# A helical minibinder against a DUF302 domain-containing protein

A lone histidine stands midway along the helix that forms most of this site, among glutamines, alanines and a valine. A neighbouring strand adds another valine and an aspartate. The target is a DUF302 domain-containing protein from Pseudomonadota, and the binder is a 63-residue minibinder that faces it with its second and third helices.

Target sequence: MNPIKSLLCAALLAACIPAHAHETHPRTAVTTAPTHTVESRYSFAQTVQRLHAAITERGMTVFAVIDHQAAAQKDGLSMQPATVIVFGTPKAGTPLMVKDPAFALQLPLRVLVTETDGKVQVVYPSTRALIQNSRIDYADVENTLAKAETLIRNTVTQ

Starting binder: MFEELMRELEELERKFENADKNTGLNAYYGELAKIEIRARKLPPEERERFEKAMAEFVDKFSQ

All structures and outcomes here are computed, so every statement about binding is a prediction, not a measurement. Each round changes the best design so far, the incumbent, and is judged against it.

## Round 1: Leu32 to Phe, Val58 to Ala

The binder's Leu32, on helix 2, only grazes the target's Gln49, while Val58, on helix 3, packs against the target's Ala45, Gln46 and Gln49. With Phe and Ala in their places, the modelled interface deteriorates sharply, and no reliable pose emerges. Added bulk at one position or lost packing at the other could be responsible.

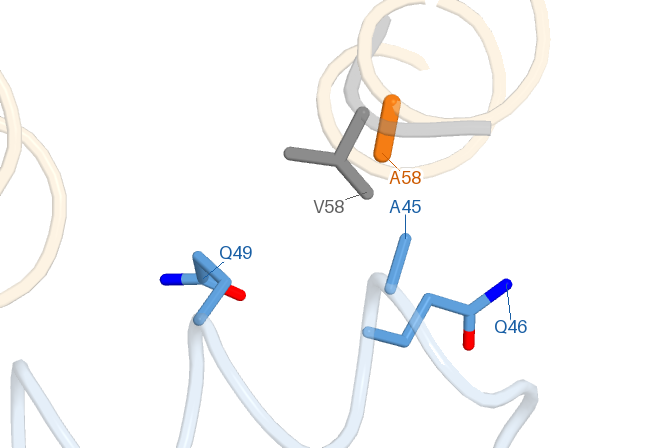
Val58 to Ala, laid onto the incumbent's pose beside the target's Ala45, Gln46 and Gln49, with the old side chain gray, the new one orange and target residues blue. Dashes in these pictures mark polar contacts in a single prediction; the text follows the consensus of the predictions, so the two can differ.

## Round 2: Asn26 to His

Asn26, on binder helix 2, rests on the target's strand at Val65 and hydrogen-bonds to its backbone. Histidine makes the modelled interface deteriorate badly, leaving the binder's placement uncertain. The ring may be unable to reproduce that bond, which this design may depend on.

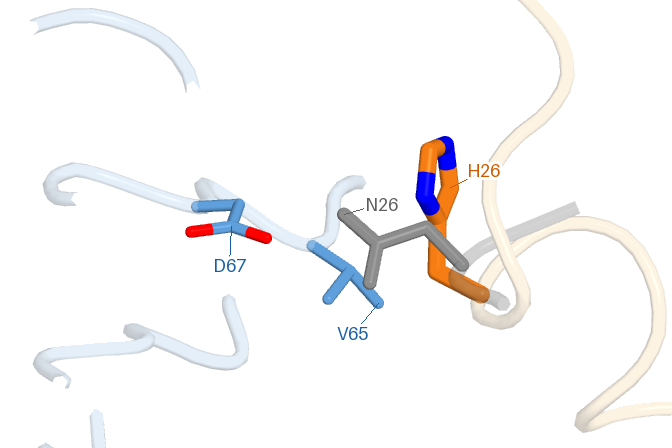
Asn26 to His near the target's Val65 and Asp67.

## Round 3: Gly30 to Met, Leu32 to Ile

Both binder positions lie at the fringe of the contact, Gly30 brushing the target's His52 and Leu32 its Gln49. The result is a large deterioration of the modelled interface, without a trustworthy pose. Isoleucine branches close to the backbone and suits a helix less well than leucine, but its effect cannot be separated from the methionine's.

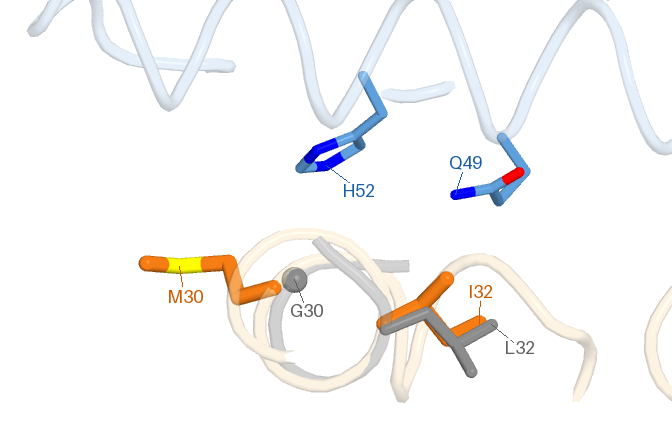
Gly30 to Met and Leu32 to Ile, laid onto the incumbent's pose with the target's Gln49 and His52.

## Round 4: Met54 to Ile, Asp59 to Gln

On binder helix 3, Met54 lies against the target's Gln49, and Asp59 hydrogen-bonds to the target's Ser43 and Gln46, also packing on the latter. Again the modelled interface deteriorates steeply, and docking becomes uncertain. Glutamine is longer than aspartate and uncharged, so it may miss those bonds, although Ile54 could share the blame.

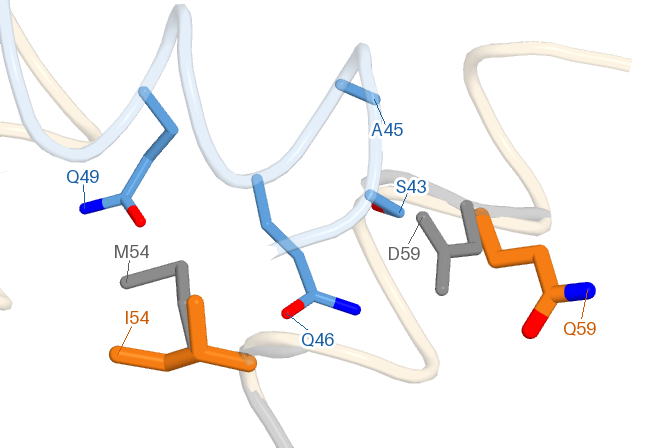
Met54 to Ile and Asp59 to Gln, superposed on the incumbent's pose near the target's Ser43, Ala45, Gln46 and Gln49.

## Round 5: Ile37 to Tyr

The binder's Ile37 sits against Thr56 and Glu57, toward the far end of the target helix. With tyrosine, the modelled interface deteriorates severely. There is no dependable pose to inspect, but a long, rigid ring plausibly fits poorly where a compact side chain lets the helices meet.

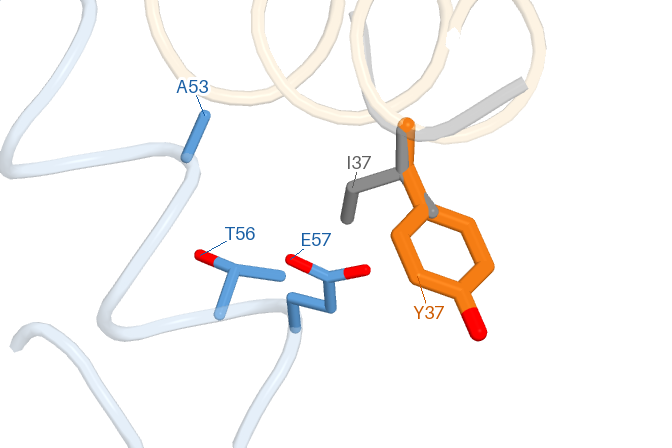
Ile37 to Tyr, placed on the incumbent's pose beside the target's Ala53, Thr56 and Glu57.

## Round 6: Asn26 to Tyr

Tyrosine replaces the binder asparagine that bonds to the backbone of the target's Val65. The modelled interface deteriorates greatly, and the binder finds no convincing position. As with histidine, losing that bond may be more than this particular design can absorb.

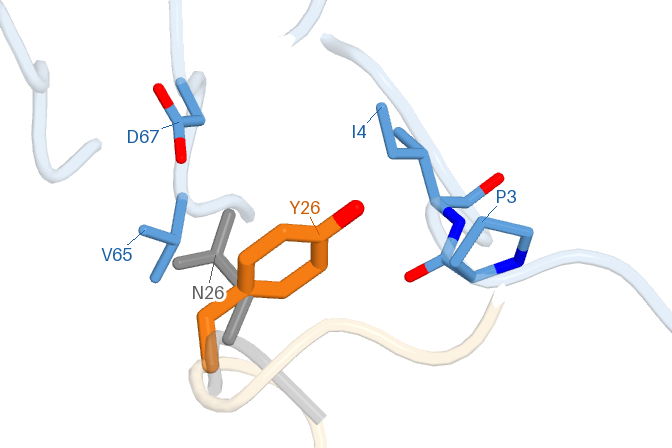
Asn26 to Tyr with the target's Pro3, Ile4, Val65 and Asp67.

## Round 7: Tyr29 to Leu, Arg40 to Lys

On binder helix 2, Tyr29 packs among the target's Val48, Gln49, His52 and Val65, and Arg40 forms a salt bridge with the target's Glu57. The modelled interface improves, and this design becomes the incumbent.

Leu29 touches the same residues as the tyrosine did. Lys40 keeps the salt bridge and also packs against Glu57, while the binder's Leu32 now rests properly on Gln49. Asn26 still touches Val65, though without its backbone bond. A smaller, wholly nonpolar residue between the two valines may let the helix seat better, but neither change can take the credit alone.

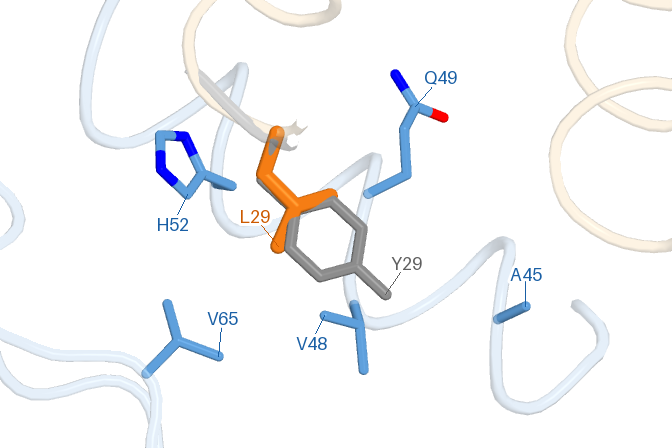
Tyr29 to Leu among the target's Ala45, Val48, Gln49, His52 and Val65.

## Round 8: Leu32 to His

In the new incumbent, the binder's Leu32 packs against the target's Gln49. Exchanging it for histidine brings a steep deterioration in the modelled interface, with no credible pose. A flat, polar ring is probably a poor substitute for leucine against the glutamine's methylene groups.

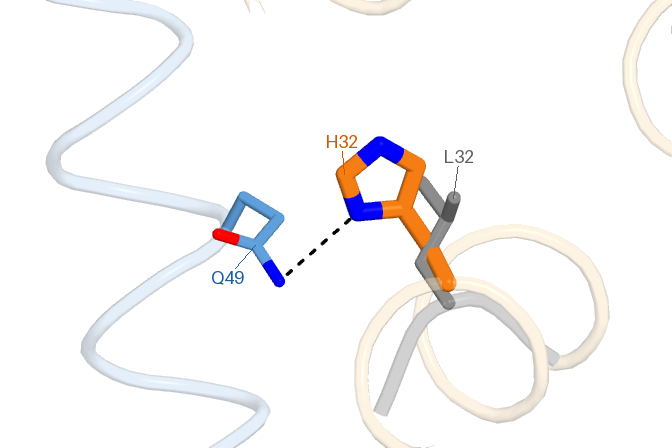
Leu32 to His beside the target's Gln49.

## Round 9: Leu32 to Tyr

The same binder leucine, lying on the target's Gln49, now becomes tyrosine. The modelled interface deteriorates just as decisively, and the placement is again unreliable. A larger ring does not rescue the position, which suggests that shape matters as well as polarity.

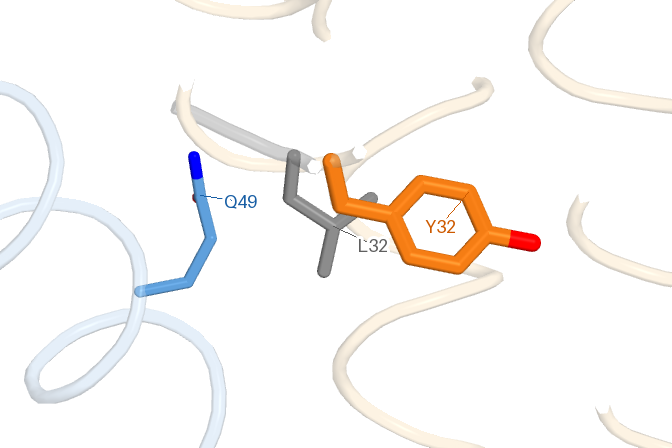
Leu32 to Tyr, overlaid on the incumbent's pose next to the target's Gln49.

## Round 10: Leu29 to Glu

The binder's Leu29 occupies the patch formed by the target's Val48, Gln49, His52 and Val65. Glutamate causes the modelled interface to deteriorate drastically, and no firm pose remains. The likely cost is that of stripping water from a carboxylate and pressing it against two valines.

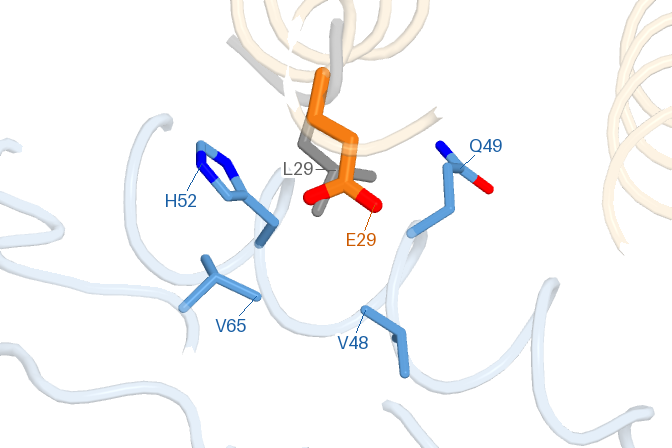
Leu29 to Glu, laid onto the incumbent's pose among the target's Val48, Gln49, His52 and Val65.

## Round 11: Asn26 to Asp

The incumbent's Asn26 packs against the target's Val65. With aspartate, the modelled interface deteriorates, though the binder stays docked. Asp26 keeps the Val65 contact but lies close to the target's Asp67. Since the side chain's shape scarcely changes, repulsion between the negative charges is the probable cause.

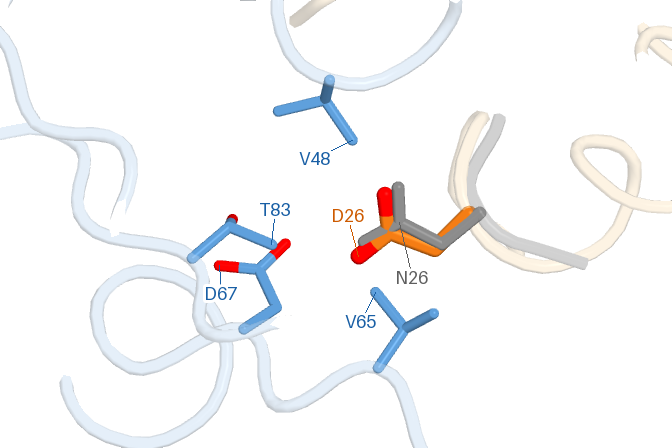
Asn26 to Asp near the target's Val48, Val65, Asp67 and Thr83.

## Round 12: Asn26 to Tyr

This change returns on a binder carrying Leu29 and Lys40, whose Asn26 simply rests on the target's Val65. This time the modelled interface holds about level, and the incumbent stays.

Tyr26 spreads over the target's Val48, Val65, Asp67 and Thr83 and hydrogen-bonds to Thr83, while the binder's Leu29 loses touch with Val48. Gain and loss may cancel. The contrast with round 6 shows how much a change can depend on the rest of the design.

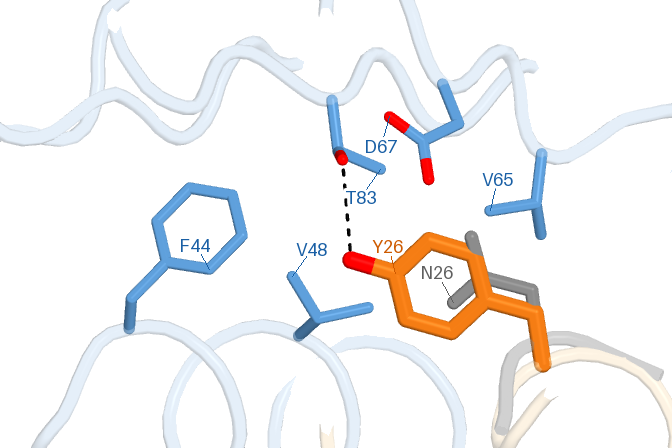
Asn26 to Tyr with the target's Phe44, Val48, Val65, Asp67 and Thr83.

## Round 13: Leu32 to Ala

Alanine shortens the binder side chain that packs on the target's Gln49. The modelled interface deteriorates by a wide margin. A pose survives, but Ala32 hardly reaches Gln49. Taken with the histidine and tyrosine results, this suggests the position needs an aliphatic group of about leucine's size.

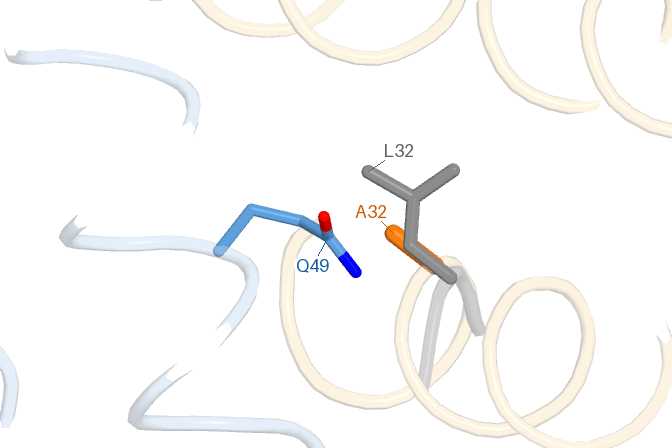
Leu32 to Ala opposite the target's Gln49.

## Round 14: Asn26 to Ser

Serine takes the place of the binder asparagine lying against the target's Val65. The modelled interface is essentially unchanged, so Asn26 is kept. Ser26 still touches Val65, and the binder's Leu25 now packs on the target's Ala45 and Val48. In this background, position 26 seems to accept neutral side chains of quite different sizes.

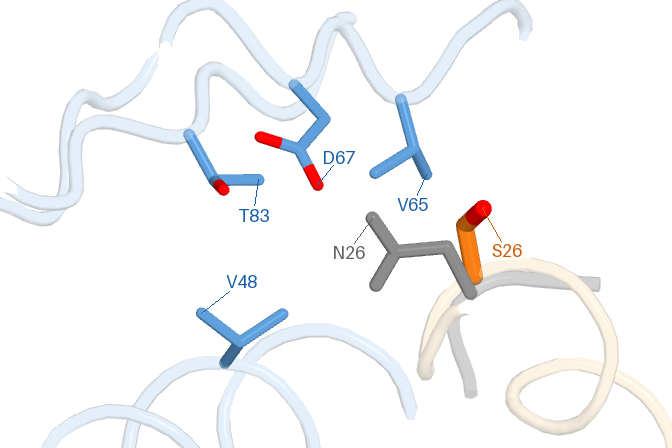
Asn26 to Ser near the target's Val48, Val65, Asp67 and Thr83.

## Round 15: Val58 to Ala

The binder's Val58, which nestles among the target's Ala45, Gln46 and Gln49, is now trimmed on its own. The modelled interface deteriorates heavily, and the pose can no longer be trusted. Its two methyl groups probably supply packing that holds helix 3 in place. This loss could also account for round 1, although that was a different background.

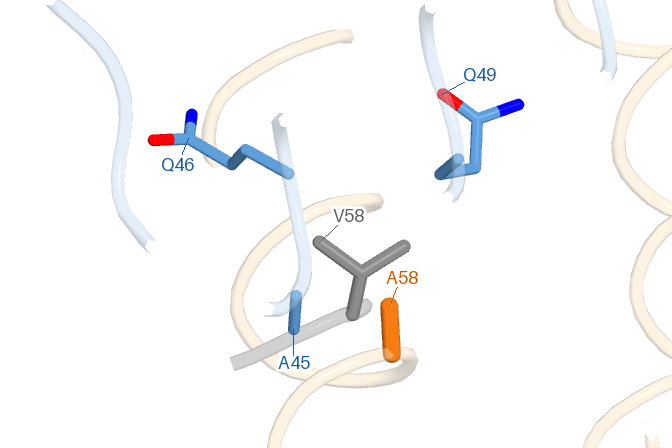
Val58 to Ala beside the target's Ala45, Gln46 and Gln49.

## Round 16: Gly30 to Thr, Ile37 to Tyr

The binder's Gly30 skims the target's His52, and Ile37 packs on the target's Thr56 and Glu57. Together, these changes leave the modelled interface greatly deteriorated, with no settled placement. Tyr37 is the natural suspect after round 5, so the result says little about threonine.

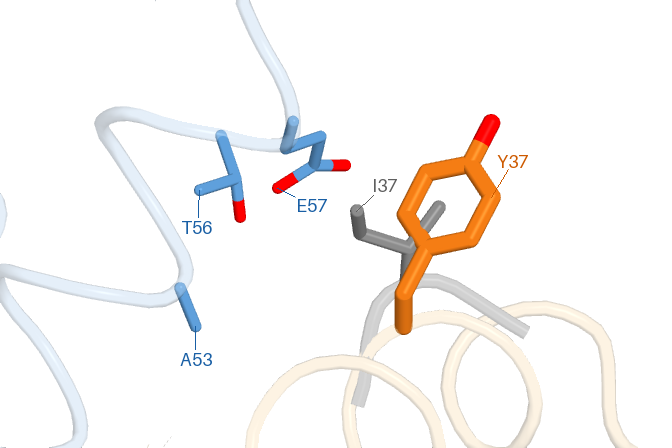
Ile37 to Tyr near the target's Ala53, Thr56 and Glu57.

## Round 17: Glu36 to Lys, Lys40 to Val

The binder's Glu36 rests on the target's Ala53, and Lys40 both packs and pairs with the target's Glu57. The modelled interface deteriorates. Lys36 retains the Ala53 contact but brings positive charge near the target's Arg50, while Val40 forms no salt bridge and scarcely reaches Glu57. Either could explain the decline, which comes despite a new hydrogen bond from the binder's Asn26 to the target's Asp67.

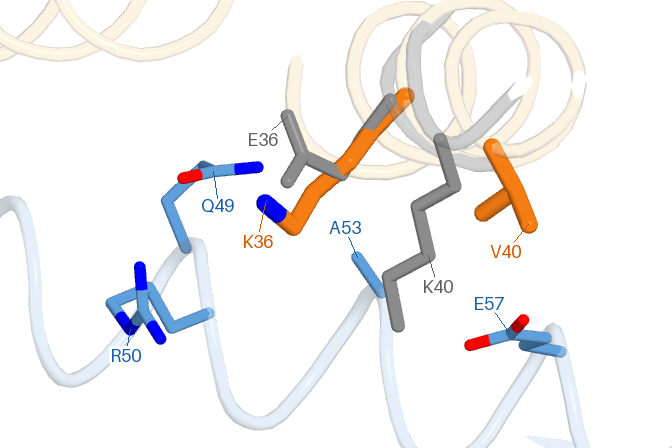
Glu36 to Lys and Lys40 to Val with the target's Gln49, Arg50, Ala53 and Glu57.

## Round 18: Gly30 to Glu

Gly30, within binder helix 2, makes only glancing contact with the target's His52. With glutamate the modelled interface improves, and the change passes into the incumbent.

Glu30 also does little more than brush His52, so direct contact does not explain the gain. Elsewhere, the binder's Leu25 packs on the target's Ala45 and Val48, Asn26 regains its bond to the Val65 backbone, and Met54 leaves Gln49. Replacing a flexible glycine may steady the helix, though the paired changes in rounds 3 and 16 cannot tell us whether other residues would do likewise.

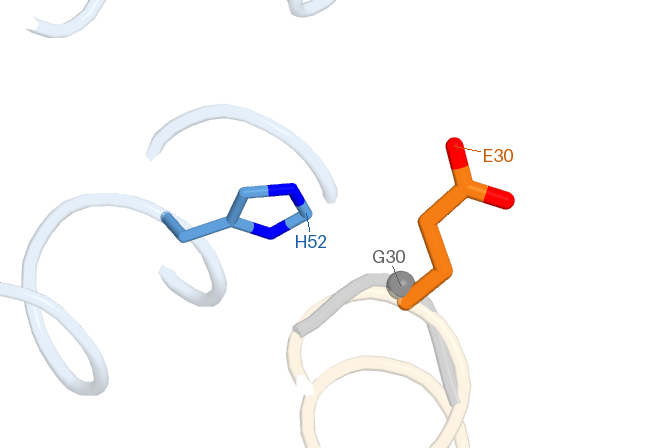
Gly30 to Glu beside the target's His52.

## Round 19: Leu25 to Phe, Asp59 to Ile

The binder's Leu25 lies on the target's Ala45 and Val48, while Asp59 hydrogen-bonds to the target's Ser43 and Gln46. A large deterioration of the modelled interface follows, with no reliable pose. Isoleucine's side chain cannot make those bonds, and phenylalanine may crowd the helix, but their effects are not separated.

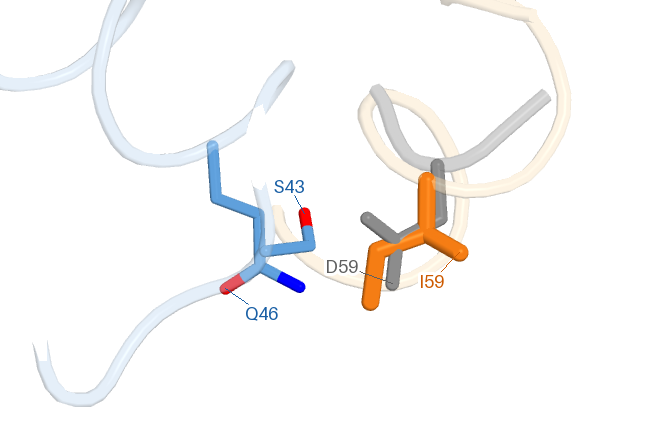
Asp59 to Ile, laid onto the incumbent's pose by the target's Ser43 and Gln46.

## The resulting design

The overall best is the round 18 design, carrying Tyr29 to Leu, Gly30 to Glu and Arg40 to Lys. Its modelled interface is confidently predicted and greatly improved over the start.

Final binder: MFEELMRELEELERKFENADKNTGLNAYLEELAKIEIRAKKLPPEERERFEKAMAEFVDKFSQ

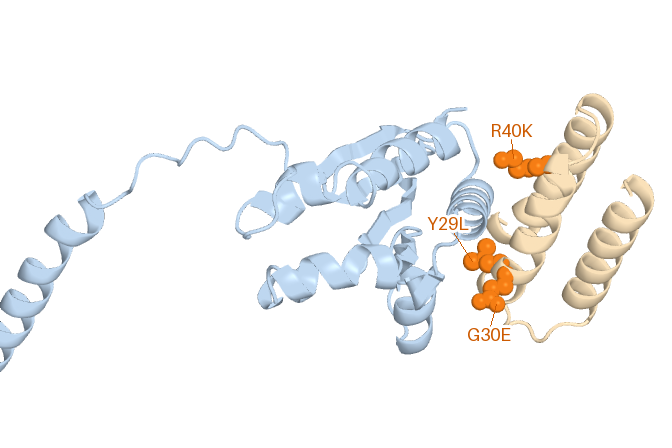
The final complex, with the target pale blue, the binder pale orange and the side chains that differ from the start as orange spheres.

## What this target wants

The predictions favor compact aliphatic side chains along the target helix. On the binder, that means Leu29 against Val48, Gln49, His52 and Val65, Leu32 against Gln49, Ile37 against Thr56 and Glu57, and Val58 against Ala45, Gln46 and Gln49. The binder's Leu25 and Ala33 extend this surface. Rings at 32 or 37, alanine at 32 or 58, and glutamate at 29 all fare badly.

Around that core, the favored design has polar residues matched to the target. The binder's Lys40 pairs with Glu57, Asp59 bonds to Ser43 and Gln46, and Ser62 bonds to the Ala45 backbone, although none is tested alone. Binder position 26 is best kept neutral near the target's Asp67, with asparagine the safest choice across backgrounds, and a positive charge at 36 is suspect near the target's Arg50. At binder position 30, the predictions prefer glutamate to glycine, perhaps for the sake of the binder's own helix.